Q: How does a binder grip a site where oily side chains lie among acidic ones, and polar backbone groups need hydrogen-bond partners? The site belongs to a NifU-like protein from Gammaproteobacteria.

The target sequence is: MYNDIIIDNFSDPAHVGDINEPNYEYEIGNPVCGDRIRVQINITNGLIDSARFRAWGCATSVATANIFCASLEGLAPEQLAGRTSSEIEGMLGELEPSQHHCVEILQQLHHRLLSLVGKDCREVMP

The starting minibinder, of 84 residues, is: GPSERTQRVRDEDGNEVLVRIKRISTAGMDPDNPILALIVEREDGSKDMAEIPDVGFDDLTEADLLRIAKDPEAFARAIEARLQ

Predicted complex (target, then binder):
Amino acid sequence: MYNDIIIDNFSDPAHVGDINEPNYEYEIGNPVCGDRIRVQINITNGLIDSARFRAWGCATSVATANIFCASLEGLAPEQLAGRTSSEIEGMLGELEPSQHHCVEILQQLHHRLLSLVGKDCREVMP
Amino acid sequence: GPSERTQRVRDEDGNEVLVRIKRISTAGMDPDNPILALIVEREDGSKDMAEIPDVGFDDLTEADLLRIAKDPEAFARAIEARLQ
């Protein structure tokens, strides 16, 4: 049984697509169903102005990626460091036990982006 | 081919049900392992969803759509049982 957050984000995923020459691009695997998620992020004036993804596999992977991308637009990338594990898990609503791999996917999506952002910040510091 | 089919059907009680069938592989980069999501939206705003392997996206009949509208999880279980 899928909750309405998952259903809505799978049935109408506003952030599916591609970005030409994105500032950040990365891919993660879904260990439960063998899916892949590629995320692309564009930065304008220090803020995420667009986040897009491609994914294939189960509905939960698509919904999770769309939730993640939707949550990024308008933020400075550094602000993601302020999200706690509990807040990240809460983005998915009430999950069935069999769906808890979505939390791992969402955490991986955050972790990978923060790693990329942190590397760039260190490289540009005086 | 198209990544989504949408059909309004009437259930056995005369209620209108929106059935959406979405091919997940067209949202991603790997078309070799497509899955169909079967999404149902009822007049009261409630939603339901199930997944099946893509057993012929365009071959789902109007009778199949009516079964999906009634209970997409039961339809998905029937499909999986046939693939065993």
């Amino acid at each position: 049984m899928y909750n309405d957050i998952i259903i809505d984000n799978f049935s109408d995923p506003a952030h599916v697509g591609d970005i030409n020459e994105p500032n950040y691009e990365y891919e993660i695997g879904n260990p439960v169903c063998g899916d892949r998620i590629r995320v692309q992020i564009n930065i304008t004036n220090g803020l995420i102005d667009s986040a897009r993804f491609r994914a294939w596999g189960c509905a939960t992977s698509v919904a999770t990626a769309n939730i993640f991308c939707a949550s990024l637009e308008g933020l400075a990338p550094e602000q993601l460091a302020g999200r706690t594990s509990s807040e990240i898990e809460g983005m998915l609503g009430e999950l069935e036990p069999s769906q808890h791999h979505c939390v791992e996917i969402l955490q991986q999506l955050h972790h990978r982006l923060l790693s990329l952002v942190g590397k760039d910040c260190r490289e540009v510091m005086p | 081919g198209p990544s989504e089919r949408t059909q309004r059907v009437r259930d056995e009680d005369g209620n209108e049900v929106l059935v959406r069938i979405k091919r997940i592989s067209t949202a991603g980069m790997d078309p070799d392992n497509p899955i169909l999501a079967l999404i149902v939206e009822r007049e009261d705003g409630s939603k339901d969803m199930a997944e099946i392997p893509d057993v012929g996206f365009d071959d789902l009949t109007e009778a199949d759509l009516l079964r999906i509208a009634k209970d997409p999880e039961a339809f998905a279980r029937a499909i999986e049982a046939r693939l065993q």

A: It has to cover the nonpolar surface while satisfying the polar groups nearby. At the start, binder Ile24, Ala37 and Met49 gather around target Phe10, while binder Arg20 and Lys47 form salt bridges with target Asp12 and Asp8, respectively. A binder loop also hydrogen-bonds to the backbone of target Ala55. Every structure here, and every gain, loss or lack of change, is computed rather than measured.

Q: What does E41R + L66R do to the binder?

A: The pair is predicted to be neutral, so the starting design stays. Position 41, in the third strand, and position 66, in the first helix, make no lasting contact with the target before or after the replacements.

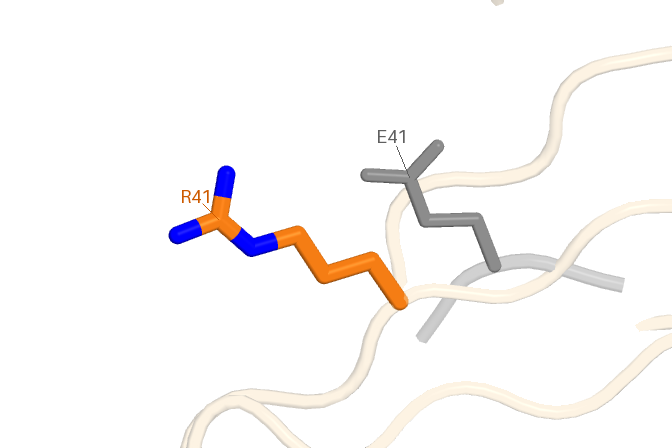
Binder replacement E41R, with no target residue near enough to draw; close-ups show the old side chain in gray, the new one in orange and any target residues in blue. Only one of the repeated predictions is pictured each time, with dashes for its possible hydrogen bonds; the text counts only contacts that most of the models share.

Q: What about I24V + E41R?

A: Predicted affinity rises sharply, making this the best design so far. In the binder's loop, the smaller Val24 still lies against target Phe10 and now meets Cys58 too, while binder Arg41 forms a salt bridge with target Asp8. Further along the loop, Thr26 gains a backbone hydrogen bond to target Arg54 and contact with target Val62, and Ala27 settles against target Trp56. Valine may let the loop sit more snugly, though this design cannot divide the credit. Both replacements carry forward.

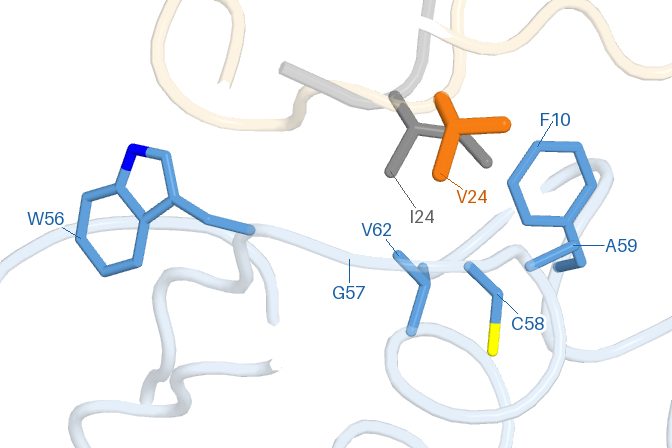
I24V beside target Phe10, Trp56, Cys58 and Val62.

Q: How does P31G fare on that background?

A: It is predicted to be strongly deleterious. Neither residue at this loop position holds on to the target, yet binder Val24 loses target Cys58, and binder Lys22 moves from target Phe10 toward Ser11 and Asp12. Exchanging rigid proline for flexible glycine may loosen the loop that positions the interface.

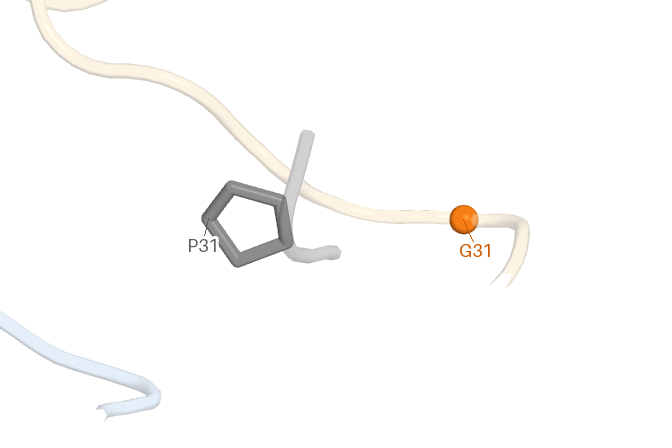
P31G, with the old binder laid onto the new pose and no target residue near enough to draw.

Q: And R20Q + T26S?

A: Predicted affinity falls. In the binder's second strand, Gln20 keeps a hydrogen bond to the backbone of target Ser11 but lacks the charge to pair with Asp12. Binder Thr26 rests against target Val16 and Val62 and hydrogen-bonds with Arg54 and Ala55, whereas serine only grazes Val16 and Arg54. Either loss could contribute.

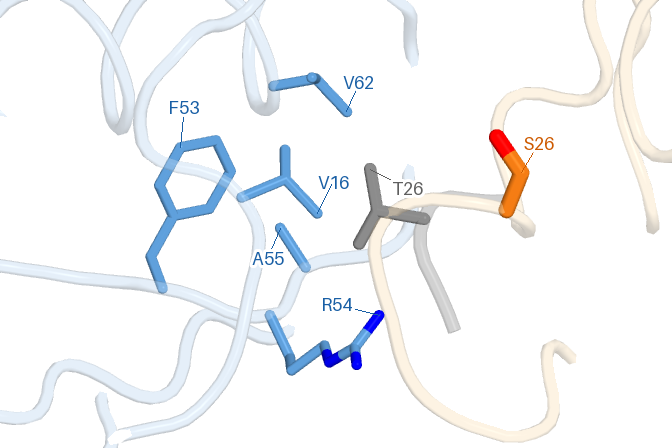
T26S among target Val16, Arg54, Ala55 and Val62.

Q: What happens with D48Y?

A: It is predicted to impair binding. Aspartate and tyrosine at this fourth-strand position both just brush target Ile7, so local contacts do not explain the result. Elsewhere, binder Thr26 loses its hold on target Arg54 and Val62, which suggests an indirect effect.

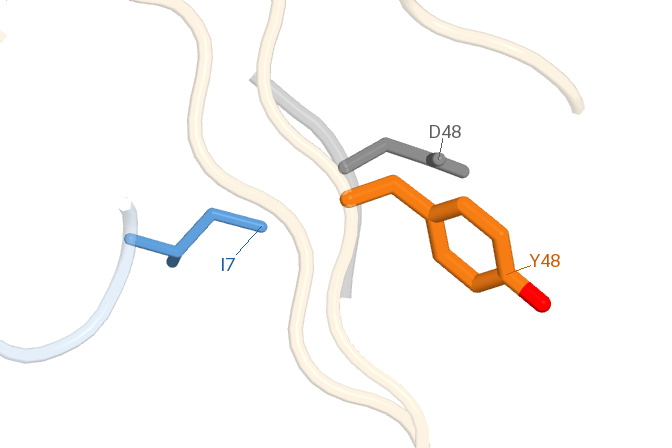
D48Y near target Ile7.

Q: What is the prediction for T26S + N33P?

A: This design is predicted to be deleterious. Binder Ser26 keeps none of threonine's steady contacts, and loop position 33 has none as either asparagine or proline. Binder Ala27 trades its contact with target Trp56 for a backbone hydrogen bond with Ala55. The missing threonine is a plausible cause, although proline could also alter the loop.

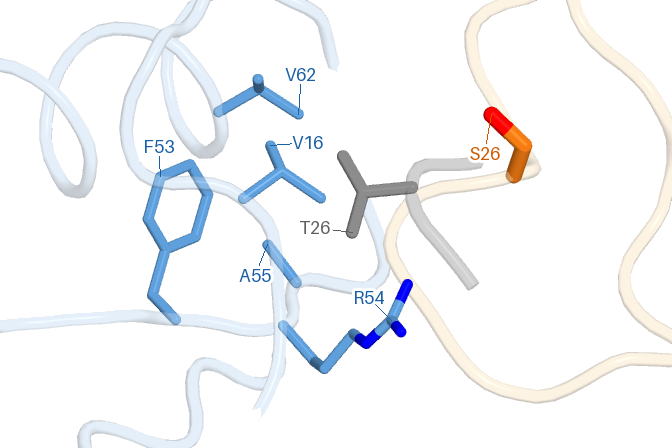
T26S with target Val16, Phe53, Arg54, Ala55 and Val62.

Q: How about V24I + N33D?

A: Predicted affinity drops. Binder Ile24 touches target Phe10 but no longer Cys58, and binder Asp33 finds no steady partner. The hydrogen bond from binder Glu51 to target Tyr2 also disappears. Since Arg41 is still present, the result fits a preference for valine at 24, though N33D may play a part.

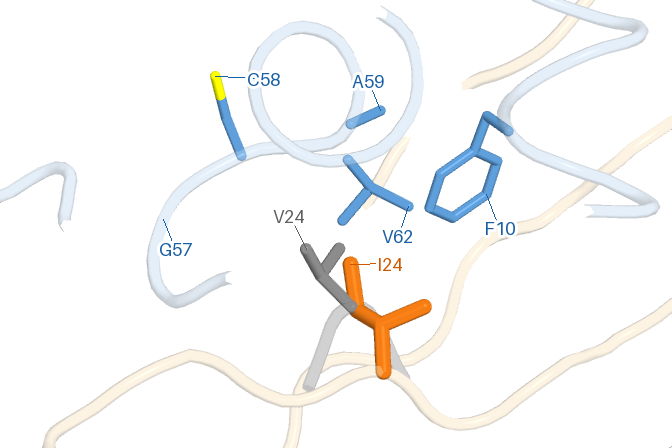
V24I next to target Phe10, Cys58 and Val62.

Q: And V24L by itself?

A: Leucine is predicted to impair binding severely. It too keeps target Phe10 and loses Cys58. The binder's loop rearranges, gaining contacts through residues 27 to 29, while Thr26 gives up target Val16 and a hydrogen bond to Ala55. A longer side chain that branches farther from the backbone seems to fit this spot poorly.

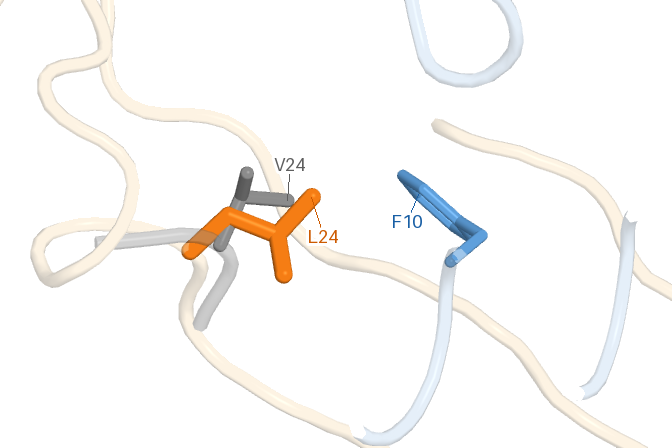
V24L beside target Phe10, with the old binder laid onto the new pose.

Q: What does R20Q do alone?

A: It lowers predicted affinity. The hydrogen bond to the backbone of target Ser11 survives, but the close packing there and the salt bridge to target Asp12 are gone. A new hydrogen bond from binder Arg41 to target Ser11 does not make up for them. Arginine's charge and reach probably suit this acidic edge.

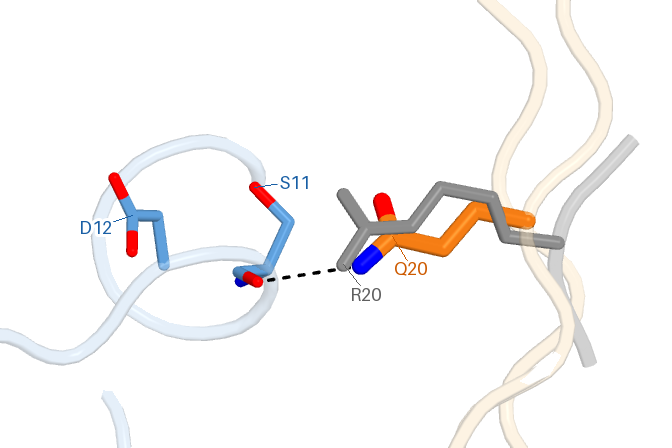
R20Q facing target Ser11 and Asp12.

Q: What comes of V24S?

A: The replacement is predicted to be deleterious. Serine stays against target Phe10 but loses Cys58. Smallness alone is apparently not enough: the position seems to call for valine's compact, nonpolar branch.

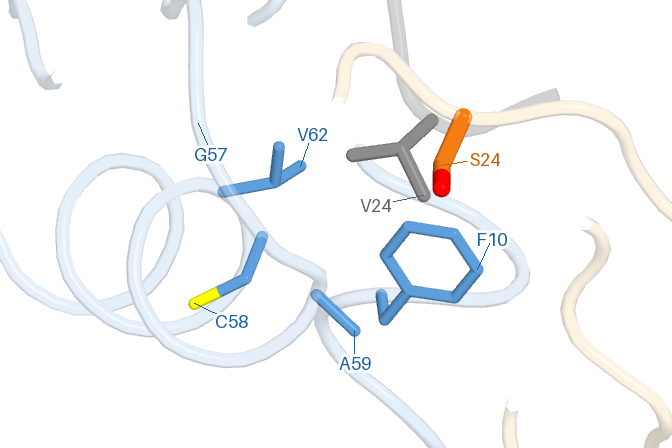
V24S near target Phe10, Cys58 and Val62.

Q: How does V24I + S25R compare?

A: Predicted affinity falls steeply. Binder Ile24 again misses target Cys58, and Arg25 loses the light touch that serine has on target Ala55. Their neighbor Thr26 comes away from target Val16, Arg54 and Val62. The added bulk may displace the loop, but the share of each replacement is unknown.

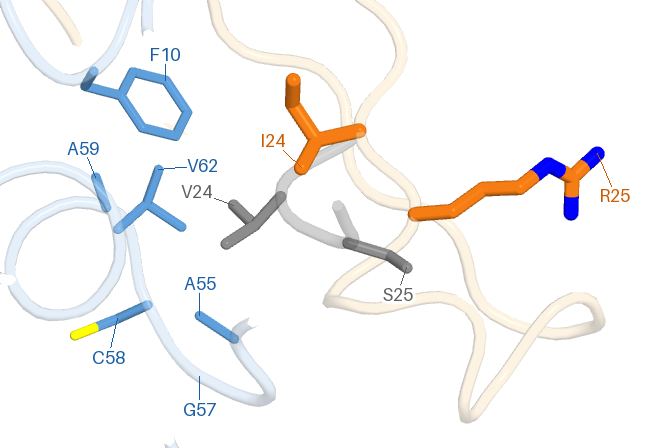
V24I + S25R with target Phe10, Ala55, Cys58 and Val62.

Q: What about I39V + E51K?

A: The pair is predicted to be highly deleterious, and the binder shifts on the target. In the third strand, Ile39 covers target Phe10 and Ser11, while valine meets Ile7 instead. In the fourth, Glu51 hydrogen-bonds to target Tyr2 and the backbone of Ala59, while lysine turns to Phe10, Gly57 and Cys58. Binder Lys22 and Val24 both leave target Phe10. Lysine's side chain cannot accept hydrogen bonds as glutamate's does, and valine covers less surface, so either could drive the shift.

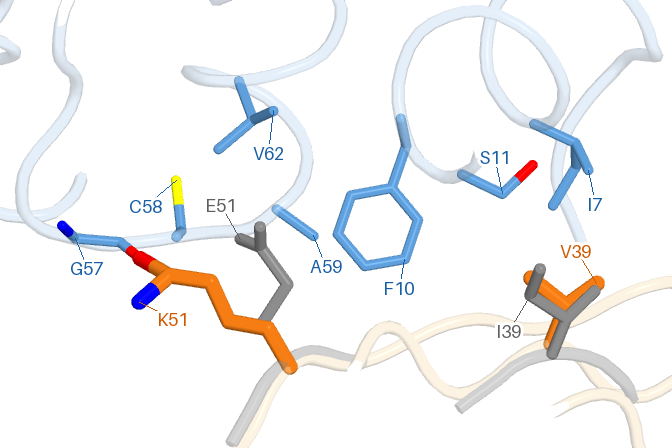
I39V + E51K around target Ile7, Phe10, Ser11, Gly57 and Ala59, with the old binder laid onto the new pose.

Q: And A50V?

A: Predicted affinity is essentially unchanged, and the replacement is not kept. Binder Ala50, in the fourth strand, only skims target Tyr2, and valine has no steady contact, so its extra carbons appear to cover nothing useful on the target.

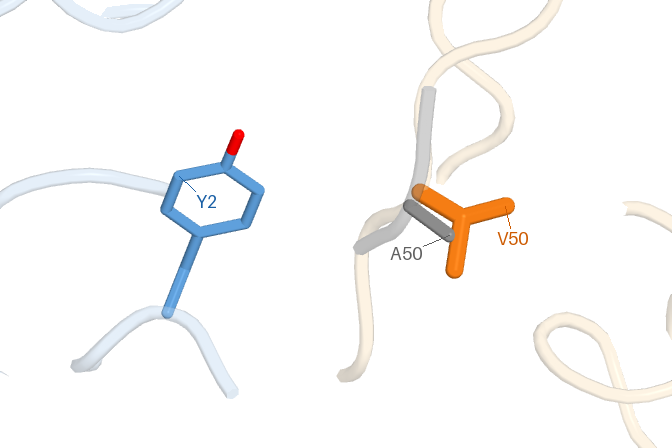
A50V near target Tyr2.

Q: What does I35L do?

A: It is predicted to improve binding, and it joins I24V + E41R in the best design so far. Binder Ile35, in the third strand, has no lasting target contact, while leucine lightly touches target Gly57 and Cys58. Its different branching may fit the rim of the interface better, though such faint contacts explain the gain only in part.

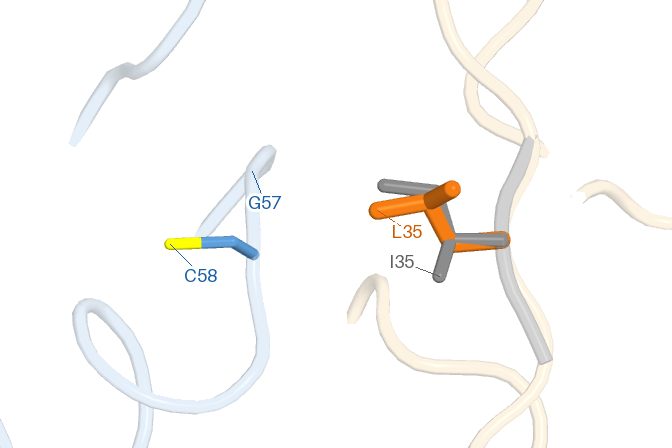
I35L beside target Gly57 and Cys58.

Q: With Leu35 in place, what does T26S do alone?

A: Predicted affinity falls sharply. Binder Thr26 nestles against target Val16 and Val62 and hydrogen-bonds with Arg54 and the backbone of Ala55, but serine retains just a glancing contact with Arg54. The two differ only by a methyl group. That methyl probably seats the residue against the valines and so lines up its hydrogen bonds.

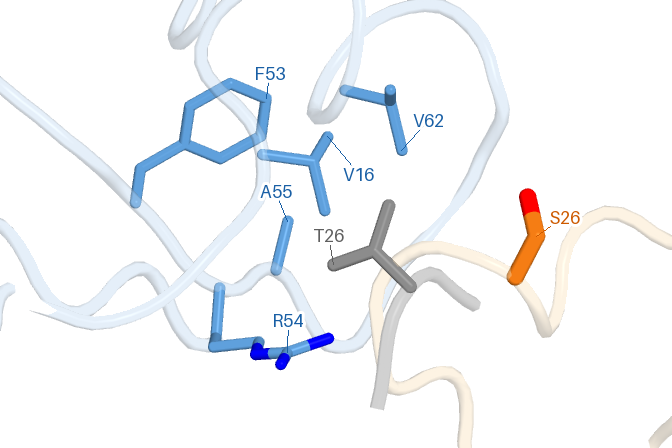
T26S alongside target Val16, Arg54, Ala55 and Val62.

Q: How does R23W + T26I fare?

A: It is predicted to impair binding. Binder Ile26 preserves the contact with target Val16 and Val62 but loses the hydrogen bonds to Arg54 and Ala55. Position 23, in the second strand, merely grazes target Phe10 as either residue. Nonpolar contact alone seems insufficient at 26, although the tryptophan could contribute to the loss.

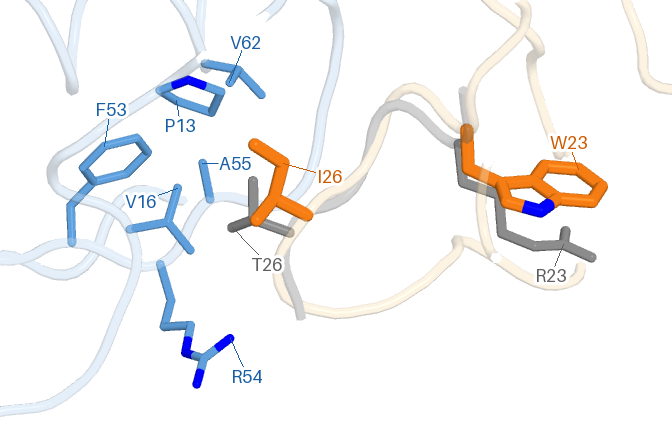
R23W + T26I with target Pro13, Val16, Arg54, Ala55 and Val62.

Q: What happens with S25V?

A: The prediction is a large fall in affinity. In the best design so far, binder Ser25 hydrogen-bonds to the backbone of target Ala55. Valine has no hydroxyl and instead pairs backbone to backbone with target Gly57, while binder Thr26 loses target Val16 and Arg54. Serine may help keep the loop aligned with the target strand.

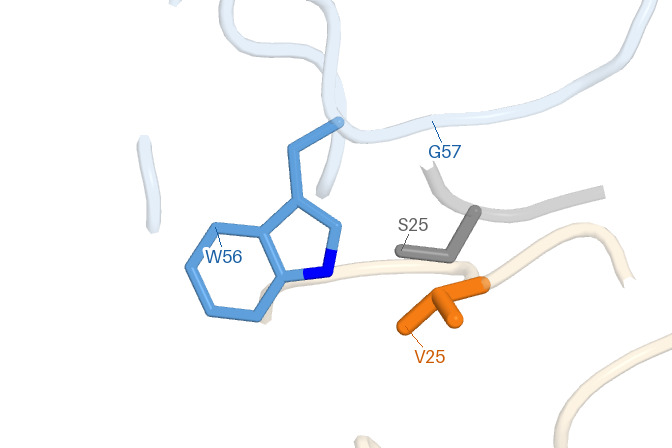
S25V near target Trp56 and Gly57, with the old binder laid onto the new pose.

Q: And V24L + T26S?

A: Together they are predicted to be strongly deleterious, as each is alone. Binder Leu24 misses target Cys58, and Ser26 only brushes target Val16 and Arg54. New contacts elsewhere, including binder Ala27 with target Val62 and binder Met29 with target Trp56, do not compensate.

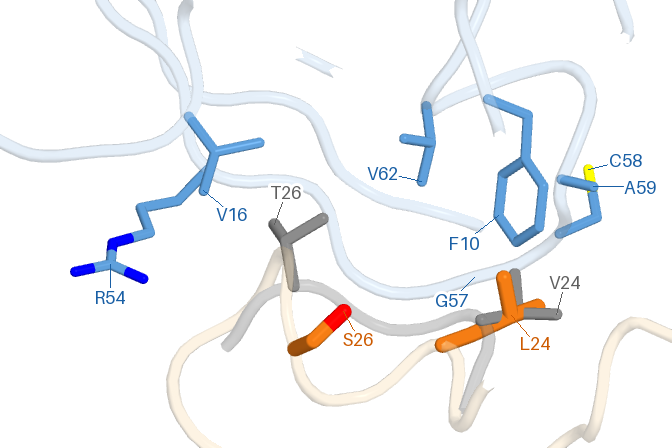
V24L + T26S among target Phe10, Val16, Arg54, Cys58 and Val62.

Q: Which design is best overall?

A: It is the one carrying I24V + I35L + E41R, whose predicted affinity is far above that of the start and whose interface is modelled with confidence.

Its sequence is: GPSERTQRVRDEDGNEVLVRIKRVSTAGMDPDNPLLALIVRREDGSKDMAEIPDVGFDDLTEADLLRIAKDPEAFARAIEARLQ

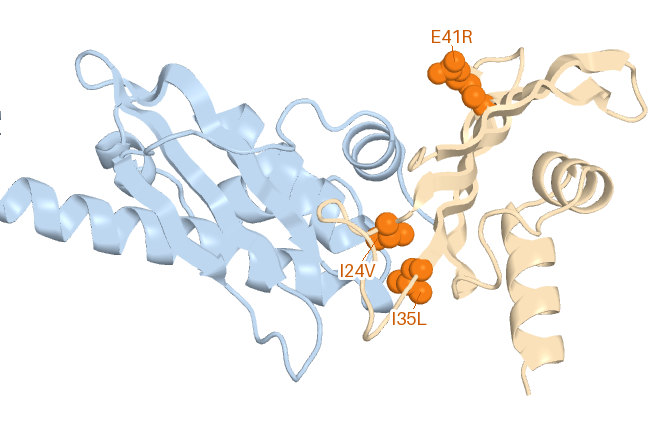
The whole final complex, with the target in pale blue, the binder in pale orange and the side chains that differ from the start as orange spheres.

Q: So what does this target want from a binder?

A: The predictions favor a closely fitted loop at binder positions 24 to 26. Compact, nonpolar Val24 spans target Phe10 and Cys58. Small, polar Ser25 bonds to the backbone of target Ala55. Thr26 combines contact with target Val16 and Val62 and hydrogen bonds along the target strand. Nearby, they favor keeping binder Pro31 and placing leucine at 35.

Around that loop, the modelled interface uses nonpolar Ala37, Ile39 and Met49 of the binder, along with Lys22, to cover target Phe10. Positively charged binder Arg20 and Lys47 pair with target Asp12 and Asp8, and binder Glu51 bonds to the backbone of target Ala59. Of these, only Arg20 is tested alone. Binder Arg41 is retained, but its salt bridge is absent from the final model, so its value is uncertain.

The predictions argue against a larger or polar residue at 24, valine at 25, a residue at 26 lacking either threonine's methyl or its hydroxyl, glycine at 31, tyrosine at 48, loss of the charge at 20, and shortening 39 while reversing the charge at 51.